# Designing a minibinder against YesS

The target was YesS, a helix-turn-helix transcriptional regulator. Its binding site combined strands, loops and a short stretch of helix, which an 82-residue minibinder met mainly through its first and fourth helices. All structures and effects on binding described here were predicted by computation, not measured.

Target sequence: MRPYLEHVSVSDDASWSLLNRRLDDAIPFQWHHHPEFELTLTLNSVGQRFVGDSVGNYAHGDLVLVGPNLPHSWASQAKIAQDGPHVALVFWFRREWIEAAIAGSVELQPVKALIDRAAGGLAFRPETGLGLRQDFEAIFGLPPVEKLLSLFSILARLAEAKDAKPLSRTVPPQDSGNRSRLDRTLIFLHQHYVEDIGLDALAEVAALSVSGLHRMFVRHTGGSVIDYVTGLRIGDASARLSSGTAPIGFIAEAVGYRSLANFNRQFKALRGMTPRQYRAKFRNAARPDPSRLPPPSGNGVS

Starting binder sequence: MKDIKKEFIKYLSSIKQLAKESGNDEVAEMLSELIDEIKKSKDESAEGIEEILLKIKEKQPDNLRRLLQQIISTFVFFYLDD

In silico complex, binder last:
């Protein structure tokens, strides 16, 4: 099974992304990758974890840092509290962003070492995950600046963990010519997806012909450049819908659509519901039903 | 040494409390037995803890055995595998 390229979006008032995922039935197997690091704390759940070439079991309090473009998935087998949800508290951040954010700060260099070690994925002891649970839950209710500071506090704590273990023996190539071309292409798309991107300009970024760019992109992402850009735009729109009150038409234009009708069609195709339905479902989730797990600090968001 | 035992008992206790709060008495009782056996053991090693975990697992019905296997696999991964 080929991993699906997942699109992670960031809201206007943030530089990174987070999700309080609560699933009543199961954490379904979804074999995927993305250019972001992923830090996931899993609660009230046991099952299997697939990270690169690693297959392992996980239990309550599992904490994993997945490196860029490393394929991964969880598959739950059971809950401990049957009347509560499976909980996954997820943070996403880009390598270029985190490296720029810690540049010039001697105190944060252990965080650089941590993210470098995470290329093949790092598993932390469940005791470490549970020791950070309150911090993970509280972050969702913090103002944007305090969210950012709390992320760095958590990463600094993890950088001190001596017993973190690597997961995958094989990692995505970091400096191969084709990998570097793909990374430059993806970075460019992430930075410019709201604009009209010409295939000639993108091929130049990749240092390939247009046909070479197309072949590389299909091979590694499973879809076209247009499909990837659509995913980025709809991901951004989803974040804006759940985190703000801007009119749907303004969101469509802000993420790069000239036609509201086209935006609505593409959004429904990728999300399974209209933008209005999505906003209604996720914006007002400030107080989800209490789980048997410790509640999120402040108001939880799914 | 003693840090491993103390930390693991604390971990098992948090799972037990979660099970109790949800009314999952079978899981809570299994974890109570594990915690008691680990506390009574004079063997402070990770290998000693693994033996207790395996012993209790073999007494369990299939659903509890599978749950405990996830806990055992995690413990072995962090404390017994290099």
């Amino acid at each position: 099974m080929r991993p699906y390229l997942e699109h992670v979006s960031v809201s206007d008032d943030a530089s990174w992304s987070l999700l309080n995922r609560r699933l009543d039935d199961a954490i379904p197997f979804q074999w995927h990758h993305h250019p972001e690091f992923e830090l996931t704390l899993t609660l009230n759940s046991v099952g299997q974890r697939f990270v690169g070439d690693s297959v392992g079991n996980y239990a309550h309090g599992d904490l994993v840092l997945v490196g860029p473009n490393l394929p991964h998935s969880w598959a739950s087998q059971a809950k401990i509290a049957q009347d509560g949800p499976h909980v996954a508290l997820v943070f996403w951040f880009r390598r270029e962003w985190i490296e720029a954010a810690i540049a010039g700060s001697v105190e944060l260099q252990p965080v650089k070492a941590l993210i470098d070690r995470a290329a093949g994925g790092l598993a932390f002891r469940p005791e470490t995950g549970l020791g950070l649970r309150q911090d993970f839950e509280a972050i969702f209710g913090l103002p944007p600046v305090e969210k950012l500071l709390s992320l760095f506090s958590i990463l600094a704590r993890l950088a001190e963990a001596k017993d973190a273990k690597p997961l995958s023996r094989t990692v995505p190539p970091q400096d191969s010519g084709n990998r570097s071309r793909l990374d430059r292409t993806l970075i460019f798309l992430h930075q410019h997806y709201v604009e009209d991107i010409g295939l000639d300009a993108l091929a130049e970024v990749a240092a390939l012909s247009v046909s070479g760019l197309h072949r590389m992109f299909v091979r590694h992402t499973g879809g076209s450049v247009i499909d990837y850009v659509t995913g980025l735009r709809i991901g951004d729109a989803s974040a804006r819908l759940s985190s703000g009150t801007a009119p749907i038409g303004f969101i469509a234009e802000a993420v790069g659509y000239r036609s509201l009708a086209n935006f609505n069609r593409q959004f429904k195709a990728l999300r399974g519901m209209t933008p209005r339905q999505y906003r209604a479902k996720f914006r007002n989730a400030a107080r989800p039903d209490p789980s048997r797990l410790p509640p999120p600090s402040g108001n939880g968001v799914s | 040494m003693k840090d491993i035992k103390k930390e693991f008992i604390k971990y098992l206790s948090s799972i037990k409390q979660l099970a109790k709060e949800s009314g999952n008495d079978e899981v809570a009782e299994m974890l109570s037995e594990l915690i008691d056996e680990i506390k009574k053991s004079k063997d402070e090693s990770a290998e000693g803890i693994e033996e207790i975990l395996l012993k209790i697992k073999e007494k369990q019905p299939d659903n509890l055995r599978r749950l405990l296997q996830q806990i055992i696999s995690t413990f072995v991964f962090f404390y017994l595998d290099d």

Each trial mutated the best binder so far, called the reference, and was compared with it.

Trial 1. Glu21Gln changed a helix 1 residue with no lasting target contact, and Asn24Arg replaced a loop residue that hydrogen-bonded to the backbone of target Ile80. The variant ranked far worse and could not be placed reliably on YesS. Arginine may have been too long to keep that bond.

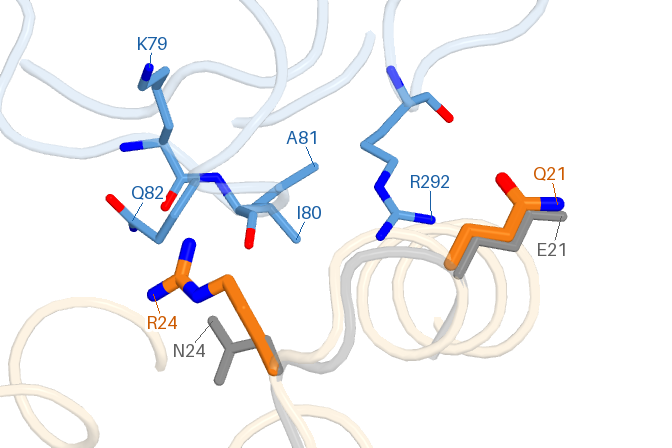
Glu21Gln and Asn24Arg, with old side chains in gray, new ones in orange and target residues, including Ile80, Ala81 and Gln82, in blue. Dashes in these pictures mark polar contacts in a single prediction; the text follows the consensus of the predictions, so the two can differ.

Trial 2. Leu18Met altered a side chain resting on target Asn44, Ile80 and Ala81, while Phe78Tyr altered a ring lying against target Ala123 through Pro126 and Lys165. The modelled interface deteriorated sharply, leaving no dependable pose. Tyrosine's hydroxyl may have been hard to bury, or flexible methionine may have fitted poorly.

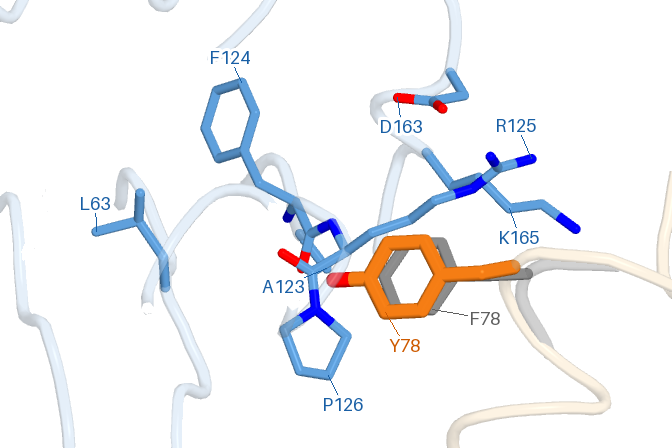
Phe78Tyr among target Ala123, Phe124, Arg125, Pro126 and Lys165.

Trial 3. Glu7Asp shortened an acidic side chain near the like-charged target Glu127, and Ala19Gln enlarged one that grazed target Ile80. Together they were expected to reduce affinity greatly. The binder's position became uncertain, so no contacts could explain why.

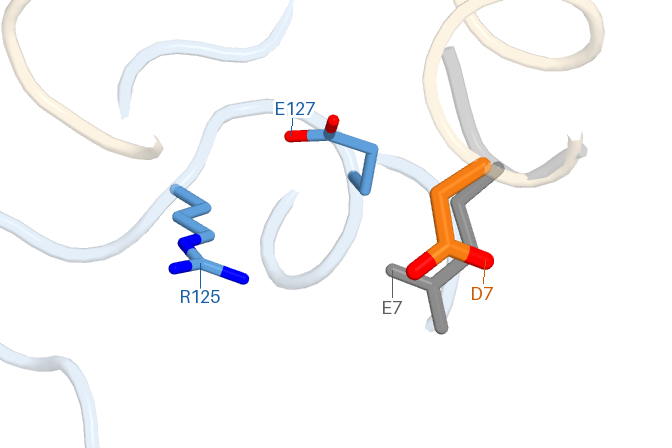
Glu7Asp beside target Arg125 and Glu127.

Trial 4. Leu18Thr replaced the leucine against target Asn44, Ile80 and Ala81, and Ser22Glu replaced a serine that also touched Ala81. This pair ranked far worse, with no convincing placement. Threonine may have covered too little nonpolar surface, or glutamate may have crowded the target loop.

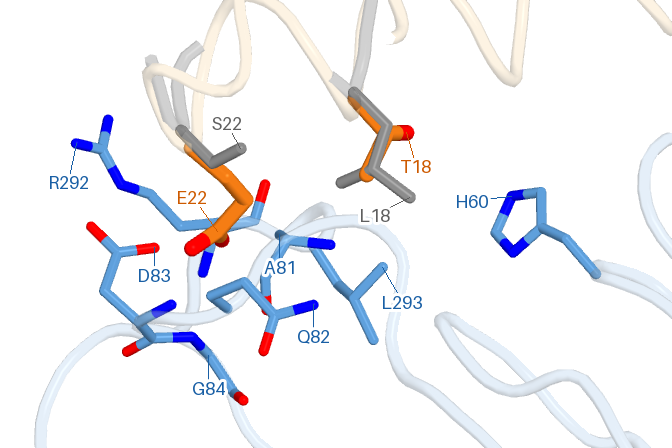
Leu18Thr and Ser22Glu with target His60, Ala81, Gln82 and Asp83.

Trial 5. Ile9Val, Ile15Val and Asn24Glu came together. Binder Ile9 had no regular contact, Ile15 leaned on target His60 and Ile80, and Asn24 bonded to the backbone of that same Ile80. The modelled interface improved greatly, making this the new reference. In a shifted pose, binder Val15 kept only the Ile80 contact, while Glu24 lay against target Ala81 and Gln82 and hydrogen-bonded to the latter's backbone. Binder Val9 stayed out of contact. A better fit along this target loop was a plausible cause, though no mutation was tested alone.

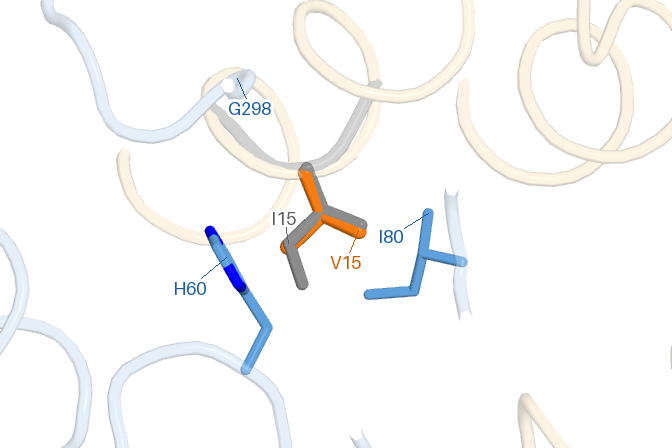
Ile15Val next to target His60 and Ile80.

Trial 6. Glu21Lys reversed a charge outside the interface, and Leu67Pro replaced a helix 4 leucine touching target Val46 and Ile80. Predicted affinity fell steeply, and no reliable pose emerged. Proline lacks the backbone hydrogen that a helix uses for bonding, so it may have distorted helix 4.

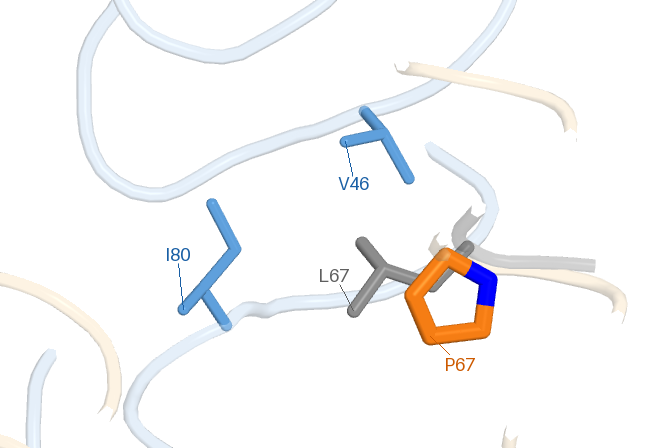
Leu67Pro with target Val46 and Ile80.

Trial 7. Lys20Glu changed a residue without steady contact, while Gln70Tyr replaced one that touched target Val46, Gly47 and Asn57 and hydrogen-bonded to Gln77. The design ranked better and became the reference. The pose moved, and binder Tyr70 packed against the same residues without that hydrogen bond, while Glu20 found no partner. The broad ring probably suited this strand surface, although the charge reversal could also have contributed.

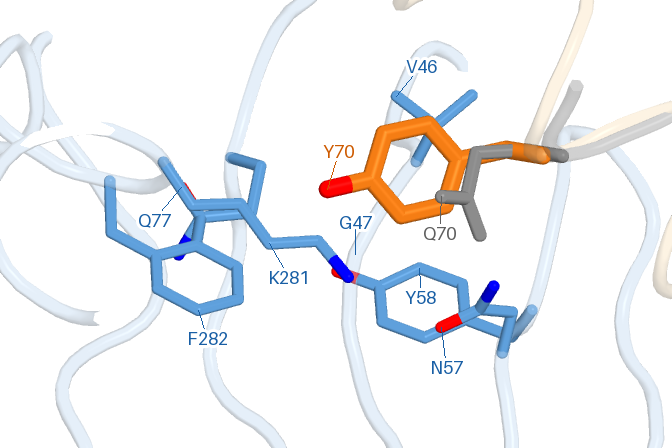
Gln70Tyr with target Val46, Gly47, Asn57 and Gln77.

Trial 8. Tyr11Val replaced a residue that lay on target Pro126, Glu127 and Leu130 and hydrogen-bonded to the His60 backbone. Glu24Gln neutralized the side chain beside target Ala81 and Gln82. A large loss of affinity was predicted, and the binder had no settled position. Valine, with neither tyrosine's reach nor its hydroxyl, seemed the likelier cause.

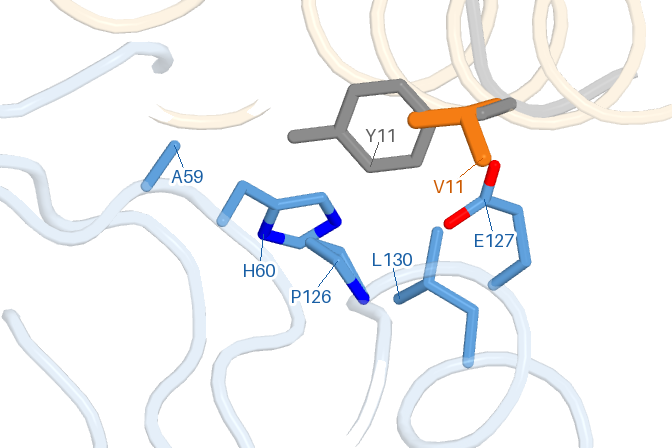
Tyr11Val among target His60, Pro126, Glu127 and Leu130.

Trial 9. Lys10Glu altered a position with no persistent contact, and Tyr70His swapped the ring covering target Val46, Gly47, Asn57 and Gln77. The result ranked far worse. Binder His70 gained hydrogen bonds to target Gln77 and the Gly47 backbone but lost Asn57, and binder Glu10 stayed unengaged. Coverage may have mattered more than hydrogen bonding, unless the charge change was responsible.

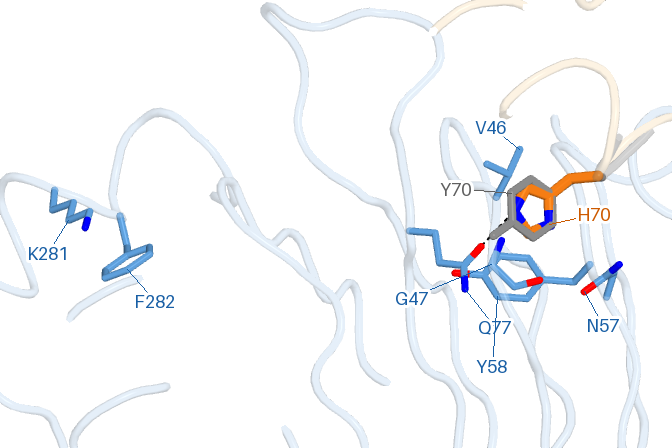
Tyr70His with target Val46, Gly47, Asn57 and Gln77.

Trial 10. Ser22Asn, Arg66Glu and Tyr79Glu were combined. The serine touched target Ala81, the arginine had no steady partner, and the tyrosine hydrogen-bonded to target Arg125 and Glu127 while resting on Arg125. The modelled interface deteriorated badly. Binder Asn22 kept the serine's contact, Glu66 made none, and Glu79 formed a salt bridge with target Arg125. That bridge perhaps could not replace tyrosine's packing and bonds, particularly near the acidic target Glu127.

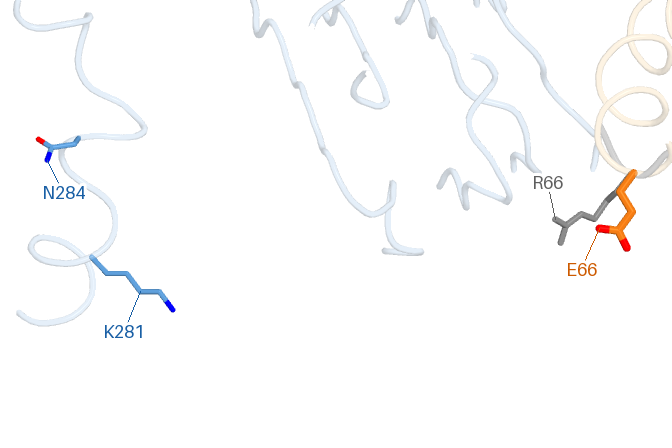
Arg66Glu with target Lys281 and Asn284.

Trial 11. Glu7Asn removed a charge that brushed target Glu127, and Arg66Leu removed one with no lasting target contact. The variant ranked far below the reference and lacked a trustworthy pose. Such sparse contacts did not explain the drop.

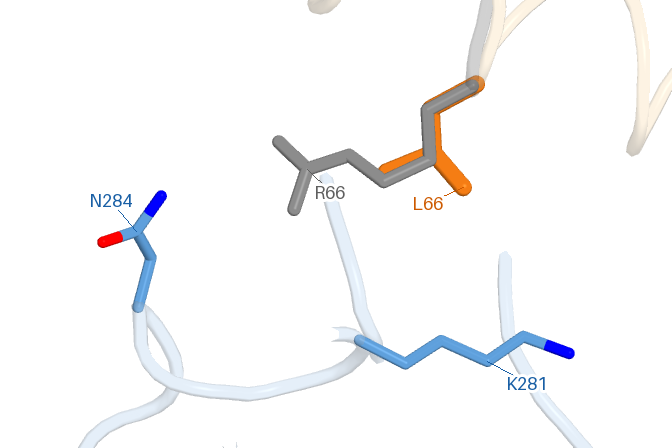
Arg66Leu with target Lys281 and Asn284.

Trial 12. Ser14Glu lengthened a residue that scarcely reached target Leu130, while Asp81Asn changed a loop residue whose backbone hydrogen-bonded to target Lys165. The pair was expected to enhance affinity and was carried forward. Binder Glu14 now packed against target Leu130, and binder Asn81 retained the backbone bond. Glutamate's longer carbon chain may have added useful contact, though the two effects were not separated.

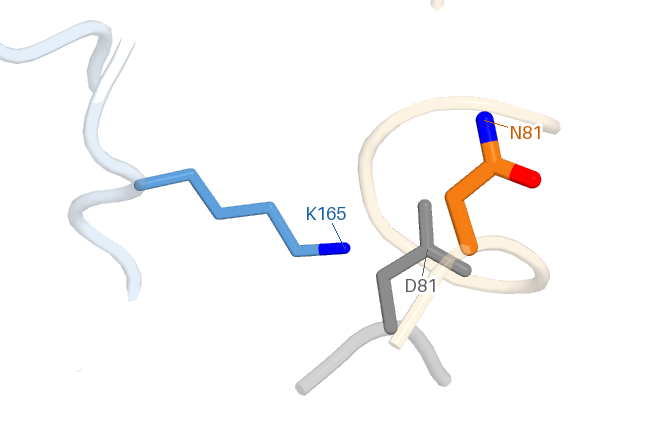
Asp81Asn beside target Lys165.

Trial 13. Ala19Leu enlarged a residue just reaching target Ile80, and Ser73Lys replaced one that touched and hydrogen-bonded to target Asn57. The modelled interface deteriorated greatly. Binder Leu19 gained packing on Ile80 as Val15 lost it, and Lys73 still met target Asn57 but without the bond. Both positions may have had little room for bulk.

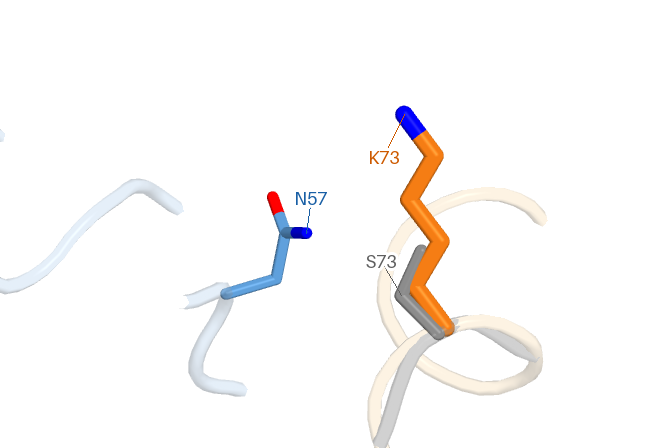
Ser73Lys beside target Asn57.

Trial 14. Phe8Asp replaced a ring that skimmed target Glu127, and Leu18Met changed the leucine now against target Asn44, His60 and Ile80. These mutations were expected to reduce affinity severely, and no clear pose remained. Aspartate may have destabilized the binder's fold, or methionine may have matched the target less well than leucine.

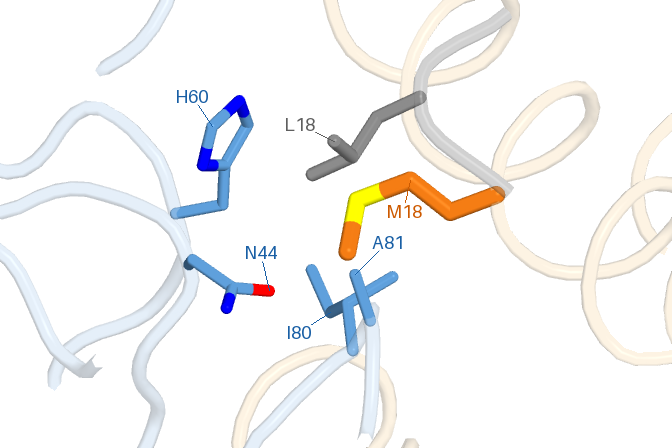
Leu18Met among target Asn44, His60, Ile80 and Ala81.

The best design came from trial 12 and carried Ile9Val, Ser14Glu, Ile15Val, Lys20Glu, Asn24Glu, Gln70Tyr and Asp81Asn. It ranked far better than the start. Its confidently predicted interface also included a salt bridge from binder Glu7 to target Arg125 and a hydrogen bond from binder Tyr70 to target Gln48.

Final binder sequence: MKDIKKEFVKYLSEVKQLAEESGEDEVAEMLSELIDEIKKSKDESAEGIEEILLKIKEKQPDNLRRLLQYIISTFVFFYLND

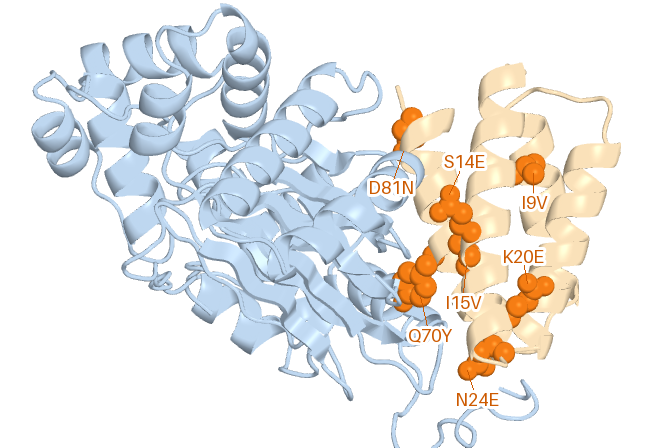
The final complex, with the target pale blue, the binder pale orange and side chains that differ from the start as orange spheres.

The predictions favored aromatic side chains across this site. Binder Tyr11, Phe78 and Tyr79 surrounded target Arg125 through Glu127, binder Phe77 met target Lys165, and binder Tyr70 covered the target's strands. Around target Ile80, they favored aliphatic residues at binder positions 15, 18 and 67. The preferred polar residues were glutamates at binder positions 14 and 24, reaching target Leu130 and Gln82, and small serines at 22 and 73, beside target Ala81 and Asn57.

Because mutations always came in groups, each preference remained tentative. Within that limit, the predictions argued against replacing the binder's Leu18, putting proline in helix 4, enlarging positions 19, 22 or 73, and trading broad aromatic contact for an extra hydrogen bond or salt bridge.